Redesigning a minibinder for a Sanguibacter DUF3168 protein

The target, a DUF3168 domain-containing protein from Sanguibacter (possibly one domain of it): MLAHIESIKAALVPLGWQVHYVNVPEPPTFPYVLLWSGTGDPGSEPPLCGPMDDLEAVVGVTVVAGSPEGVLMVQSAVRAVLSPGDARTRLTVAGRAASLKRTGGQTVQVDRDVKIPGTNTSPAFSVDLYDLHSTPAT

The starting design, a 71-residue minibinder: SMDRLVARHLEAALDMAEEFDRQGDDRRVDLTLDLLQDQIENHADNPYVRRFEREFRRFAAEYRRRKRARQ

In silico complex, binder last:
């Protein structure tokens, strides 16, 4: 799983926004992208001659910004990198045949119970879910 | 605080798991529940996430019971 998260981060670096996994700095710099994942499932079809090495997981991608418009802009760019047109898209991971497909998303939300430090503005956010498939490359 | 925002992220993902369940996509439900379990463990010190955990556990238990009954 870690190599896949690092590859997703690497794919998003050219966009120029901060990308975090698990922990967000305090105070955060807006906008940012937060990656989160499960442990993954080894897959349903065992290999004939060895341990299962397939990975299937859902990866969460949260965009947080100072406005709903900021969320939409960043999220659109992230989707275009990871899963353009919601198509299953190759993820470059050394020694793996890996791919992502966006399978879920929510409308932009504003967390009215939180204020961005030094402002009267509440953060906006949206969550996308990506289906990660990964198998050993031969 | 950021602690509350984390819980809102998890709530959004649980809503998507419920939608996958309504669609009959058990694979996406299972994988999304795995994601949520990992985040609950990663944020064990977060009181908003501890509160969310009750909702998660209720859904997960009910879903898994329904899934087993179909087998």
């Amino acid at each position: 799983m870690l190599a896949h998260i690092e590859s997703i981060k690497a794919a998003l670096v050219p966009l120029g926004w901060q990308v975090h996994y698990v922990n967000v700095p305090e105070p955060p710099t807006f906008p940012y992208v937060l990656l989160w994942s499960g442990t993954g499932d080894p897959g349903s079809e065992p290999p004939l001659c060895g341990p299962m090495d397939d990975l299937e997981a859902v990866v969460g991608v949260t965009v947080v910004a100072g406005s709903p418009e900021g969320v939409l802009m960043v999220q659109s760019a992230v989707r275009a990198v990871l899963s353009p047109g919601d198509a299953r898209t190759r993820l470059t991971v050394a020694g793996r045949a890996a791919s992502l497909k966006r399978t879920g998303g929510q409308t932009v939300q504003v967390d009215r119970d939180v204020k961005i430090p030094g402002t009267n503005t509440s953060p906006a956010f949206s969550v996308d879910l990506y289906d990660l498939h990964s198998t050993p490359a031969t | 605080s950021m602690d509350r925002l984390v819980a809102r992220h998890l709530e959004a993902a649980l809503d998507m798991a419920e939608e996958f369940d309504r669609q009959g996509d058990d694979r996406r439900v299972d994988l999304t529940l795995d994601l949520l379990q990992d985040q609950i463990e990663n944020h064990a010190d977060n009181p908003y996430v501890r509160r969310f955990e009750r909702e998660f556990r209720r859904f997960a238990a009910e879903y898994r019971r329904r899934k087993r009954a179909r087998q």

The site lay across the target's strands and neighboring loops. The binder's first helix covered target residues Trp36, Phe125 and Val127 and reached Asp111 and Asp113, while its second ran from the target's Glu56 and Val58 toward Gly38. All structures and binding changes here are computed predictions, not laboratory observations. Each step was compared with the parent, the best design up to that point.

The first step, Leu5 to Lys with Leu35 to Gln, ranked far worse. Leu5 had rested against the target's Val64 and Phe125, and Leu35 against its Trp36, Ser37 and Gly38. The variant could not be placed reliably on the target. Burying a charge or an amide in place of leucine is usually costly, though either replacement could have been responsible.

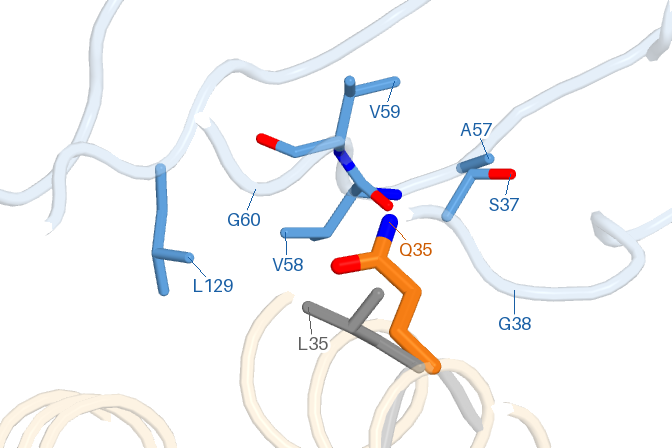
Leu35 to Gln, overlaid on the parent's pose near target Ser37, Gly38 and Val58, with the old side chain gray, the new one orange and target residues blue. The close-ups each come from a single predicted structure, whose polar contacts are dashed; the text follows the consensus of the predictions, so the two can differ.

Met2 to Phe ranked worse. The methionine had only grazed the target's Glu26, Pro28 and Tyr32, whereas the ring settled against its Pro28, Phe30, Val114 and Pro123. That looked like a good hydrophobic match, so the contacts did not explain the decline.

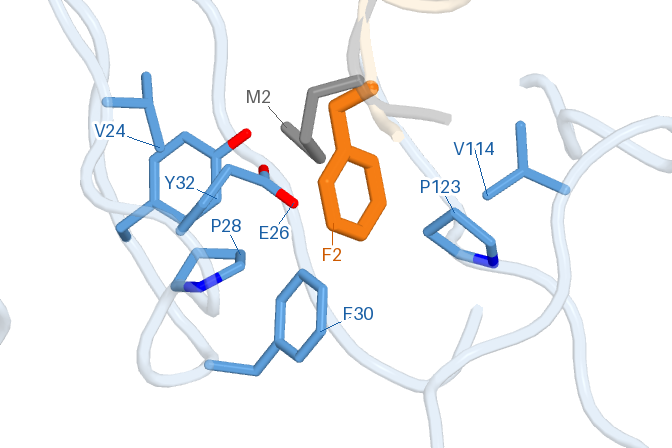
Met2 to Phe, with target Pro28, Phe30, Val114 and Pro123.

Pairing Ala12 to Val with Thr32 to Pro gave a far worse ranking and no dependable model of the complex. Ala12 had touched the target's Val127, and Thr32 lay at the fringe of its Val58 and Leu129. Proline disrupts helical hydrogen bonding and valine is a modest helix former, so either may have disturbed the binder's shape.

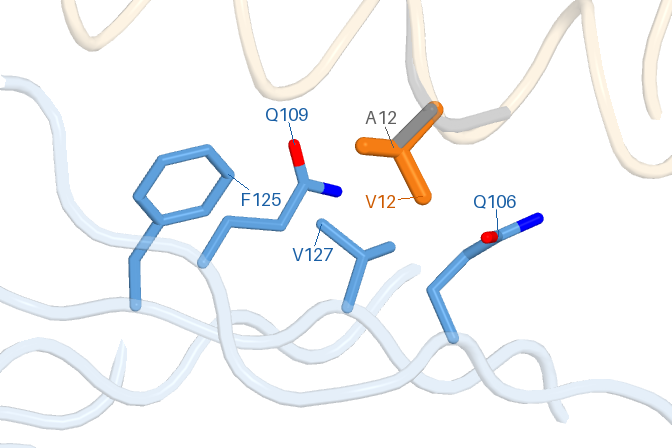
Ala12 to Val, overlaid on the parent's pose near target Gln106, Phe125 and Val127.

Ala13 to Gly with Leu35 to Phe also ranked far worse, leaving the binder's position uncertain. Both original residues had leaned on the target's Trp36. Glycine removes a methyl group and loosens a helix, while phenylalanine needs more room than leucine. The step could not separate those effects.

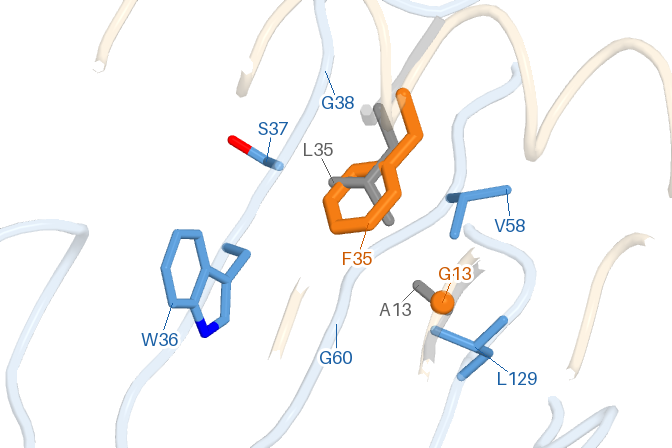
Leu35 to Phe and Ala13 to Gly, with target Trp36, Ser37 and Gly38.

Next came Asp38 to Leu and Gln39 to Met, which together ranked far worse. Leu38 still met the target's Gly38, and Met39 touched its Val22 as well as Trp36. But Gln39's hydrogen bond to the backbone of target Ser37 was gone, and the binder's Arg28 now sat near the target's similarly charged Arg88. This edge of the site may prefer polar partners. The starting design remained the parent.

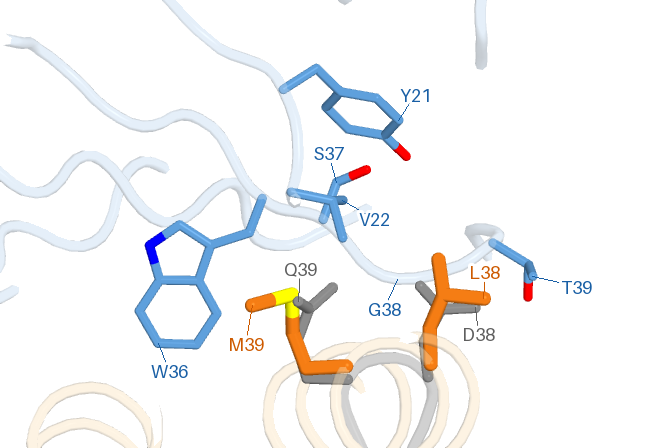
Asp38 to Leu and Gln39 to Met, with target Val22, Trp36, Ser37 and Gly38.

Asp34 to Glu left the ranking about the same and was not kept. The aspartate had just brushed the target's Gly38 and Thr39, and the longer glutamate found no consistent partner. There was apparently little to lose here in this parent.

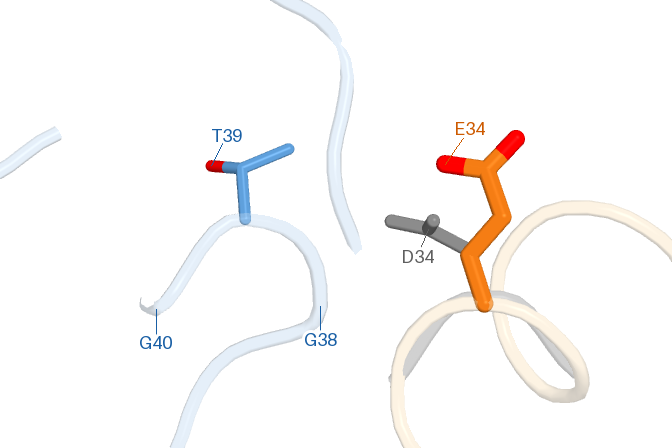
Asp34 to Glu, with target Gly38, Thr39 and Gly40.

With Arg4 to Lys, the design ranked about level with the parent, which stayed in place. Lysine preserved the packing against the target's Asp113 and Val114 but not the salt bridge to Asp113. That bridge seemed dispensable, at least while the position stayed positive.

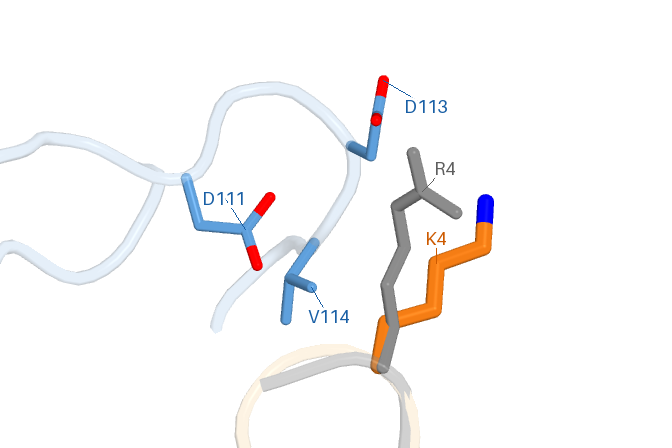
Arg4 to Lys, with target Asp111, Asp113 and Val114.

The ranking got worse with Thr32 to Asn. Both side chains made only glancing contact with the target's Val58 and Leu129, but the surroundings shifted. The binder's Arg27 and Arg28 lost, respectively, their packing and salt bridge with target Glu56, and its His9 left target Val127. New packing by binder residues Arg28 and Leu35 evidently did not compensate. Asparagine may have altered how the second helix sat.

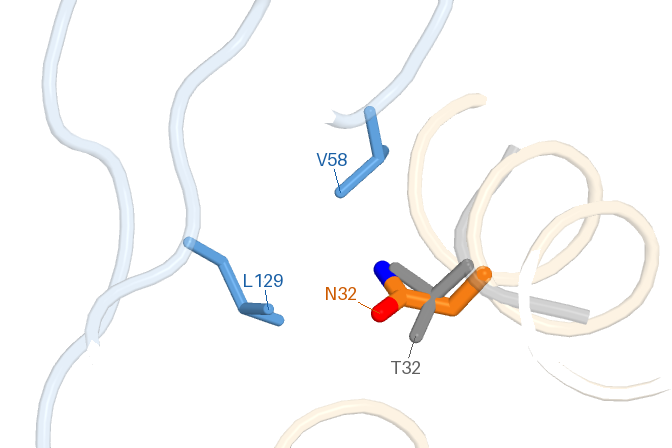
Thr32 to Asn, with target Val58 and Leu129.

Leu10 to Met ranked better and became the new parent. Leucine had packed against the target's Trp36, yet methionine scarcely reached it. A flexible, unbranched side chain may have eased the local fit, but the contacts offered no clear reason for the gain.

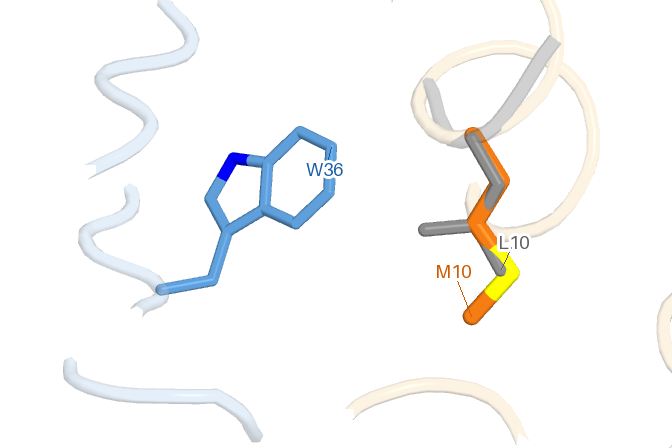
Leu10 to Met, with target Trp36.

Ala12 to Gln with Asp38 to Glu ranked better, and both were carried forward. In the parent, Ala12 had touched the target's Val127 and made a backbone hydrogen bond with its Gln106. Gln12 stretched across target residues Gln106, Gln109, Phe125 and Val127, hydrogen bonding to Gln109 and to the backbones of Thr107 and Val127. Glu38 added the target's Thr39 to its Gly38 contact, and the binder's Met10 now packed against Trp36. Glutamine's long stem and polar tip plausibly suited this mixed surface, although neither replacement was tested alone.

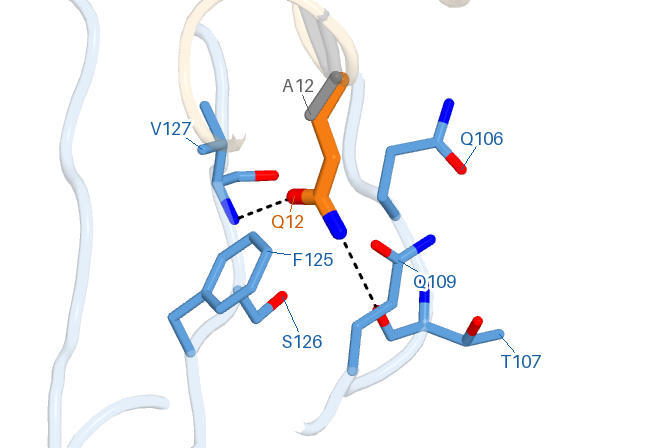
Ala12 to Gln, with target Gln106, Thr107, Gln109, Phe125 and Val127.

On its own, Leu35 to Ile ranked far worse. Leucine had fitted against the target's Trp36 and Ser37, and its isomer yielded no trustworthy placement. The two are equally large and similarly greasy, but isoleucine branches closer to the backbone. This suggested a need for leucine's particular shape, which could also account for the earlier glutamine and phenylalanine results.

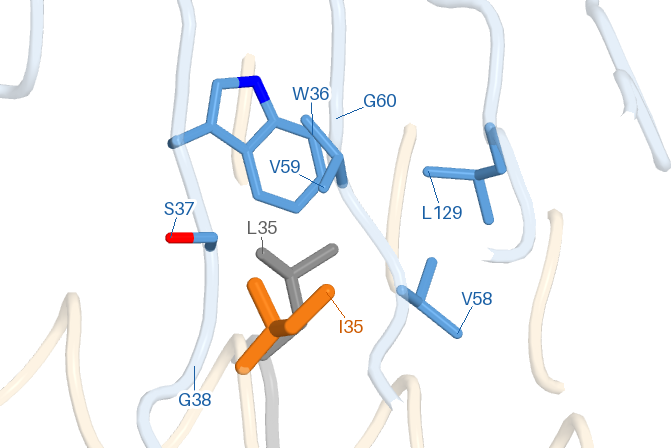
Leu35 to Ile, with target Trp36, Ser37, Gly38 and Val58.

Changing Arg8 to Tyr made the design rank worse. Tyrosine still lay against the target's Asp111 and Phe125, but a neutral ring could not replace arginine's salt bridges to Asp111 and Asp113. The binder's Gln12 also lost its hydrogen bonds to target Thr107 and Gln109. This acidic loop appeared to favor a positive partner at position 8.

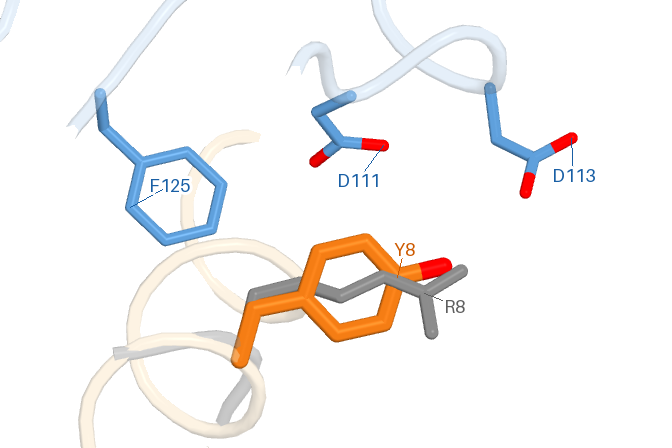
Arg8 to Tyr, with target Asp111, Asp113 and Phe125.

The combination of Ser1 to Phe and Asp15 to Glu ranked far worse. Serine had hardly met the target's Val114, while phenylalanine spread over its Phe30, Pro123 and the loop from Val114 to Pro117. Glu15, like the aspartate, only skimmed target Gln106. Elsewhere, the binder's Met2 traded target Phe30 for Val24, and its Phe20 lost target Leu129. The ring may have nudged the first helix out of place, but the cause was not isolated.

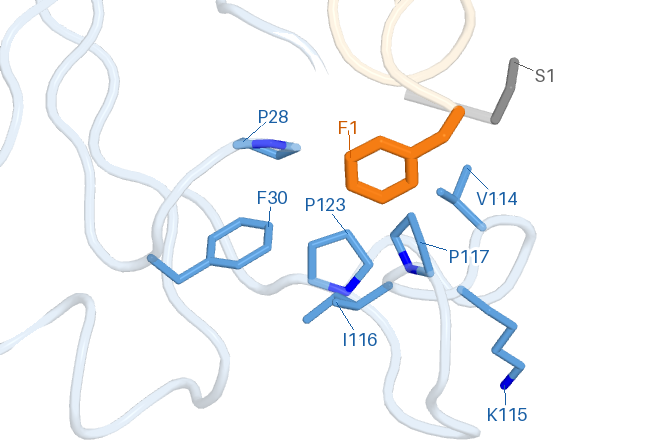
Ser1 to Phe, with target Phe30, Val114, Ile116, Pro117 and Pro123.

Met16 to Asp with Leu35 to His ranked far worse, with no credible pose. Met16 had lain across the target's Gly104, Gly105, Gln106, Val127 and Leu129, a largely nonpolar surface ill suited to a short, charged side chain. Histidine, however, displaced the sensitive leucine beside target Trp36 and Ser37, which might have been enough by itself.

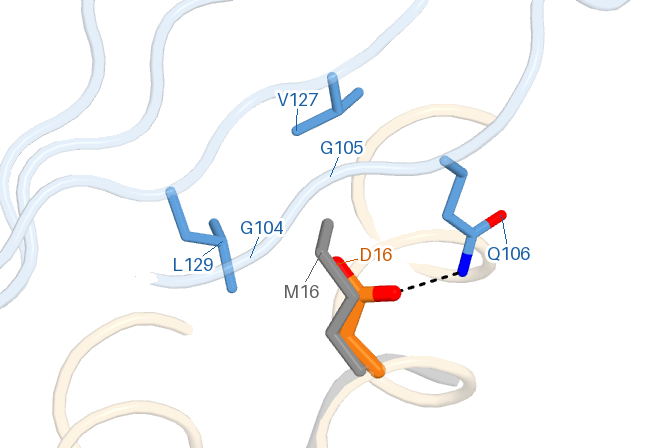
Met16 to Asp, with target Gly104, Gly105, Gln106, Val127 and Leu129.

His9 to Tyr with Arg28 to Ile ranked better, giving a new parent. Tyrosine kept histidine's contacts with the target's Trp36, Thr62, Phe125 and Val127 and extended to its Leu34, probably covering this hydrophobic patch more fully. Ile28 gave up salt bridges to target Glu56 and Asp131 and packed against Val58, Thr103 and Asp131. The binder's Arg27 picked up the bridge to Asp131, while its Gln12 lost the hydrogen bond to target Gln109.

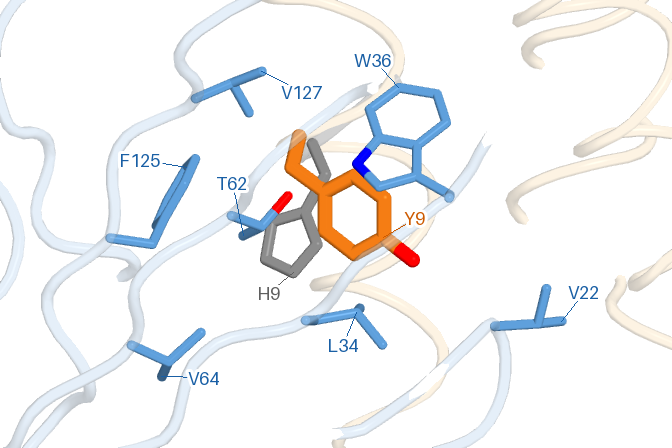
His9 to Tyr, with target Leu34, Trp36, Thr62, Phe125 and Val127.

Together, Ala13 to Arg and Arg27 to Tyr ranked far worse, and the complex could not be modelled with confidence. Ala13 had sat against the target's Trp36, where arginine probably had little room. Tyrosine removed the charge that had paired with target Glu56 and Asp131. Either could have done the damage.

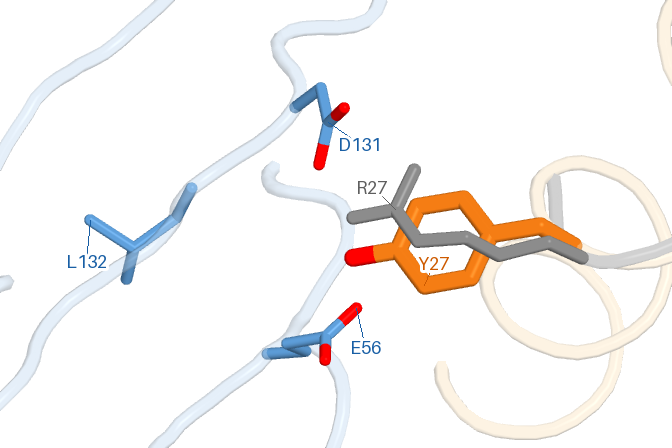
Arg27 to Tyr, overlaid on the parent's pose near target Glu56 and Asp131.

Reverting Ile28 to Arg ranked about the same, so isoleucine stayed. Of the target's Val58, Thr103 and Asp131, arginine packed only against Thr103, and it did not recover its old salt bridges. The binder's Arg27 lost its bridge to Asp131, while its His43 gained a hydrogen bond to the backbone of target Val22. Since undoing this replacement mattered so little, Tyr9 was the likely source of the pair's earlier gain.

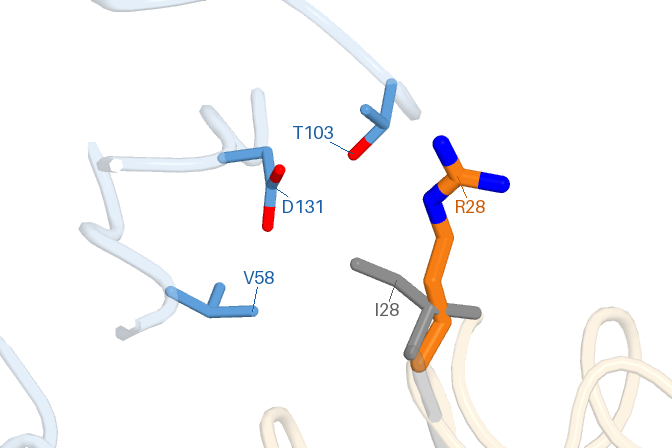
Ile28 to Arg, with target Val58, Thr103 and Asp131.

The best design carried His9 to Tyr, Leu10 to Met, Ala12 to Gln, Arg28 to Ile and Asp38 to Glu. It ranked far better than the start, and its interface was predicted with confidence.

Its sequence: SMDRLVARYMEQALDMAEEFDRQGDDRIVDLTLDLLQEQIENHADNPYVRRFEREFRRFAAEYRRRKRARQ

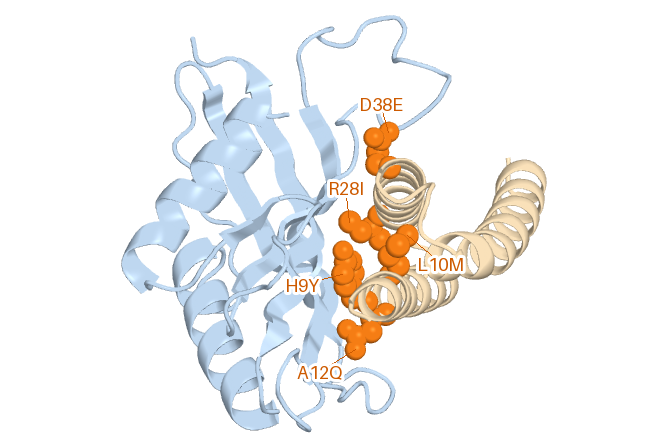
The whole final complex, with the target pale blue, the binder pale orange and side chains that differ from the start as orange spheres.

The predictions favored a closely fitted hydrophobic center on the target's strands. The best evidence was for leucine at binder position 35, against target Trp36 and Ser37, and tyrosine at 9, reaching from target Leu34 to Val127. Methionine was preferred over leucine at 10. Leu5 on target Val64 and Phe125, Ala13 on Trp36, and Met16 on Val127 and Leu129 also looked worth keeping, though they were only changed in pairs.

Around that center, the predictions favored matched polar groups, most directly arginine at binder position 8 facing the target's acidic loop. Paired steps also supported Gln12 hydrogen bonding to the target's backbone, Arg27 facing its Glu56 and Asp131, and polar residues at binder positions 38 and 39. Positions 4, 28 and 34 tolerated the alternatives tried. The predictions argued against replacing Leu35, putting charges in the hydrophobic center, using proline or asparagine at 32, and adding bulky rings at the binder's N terminus, however much extra surface they touched.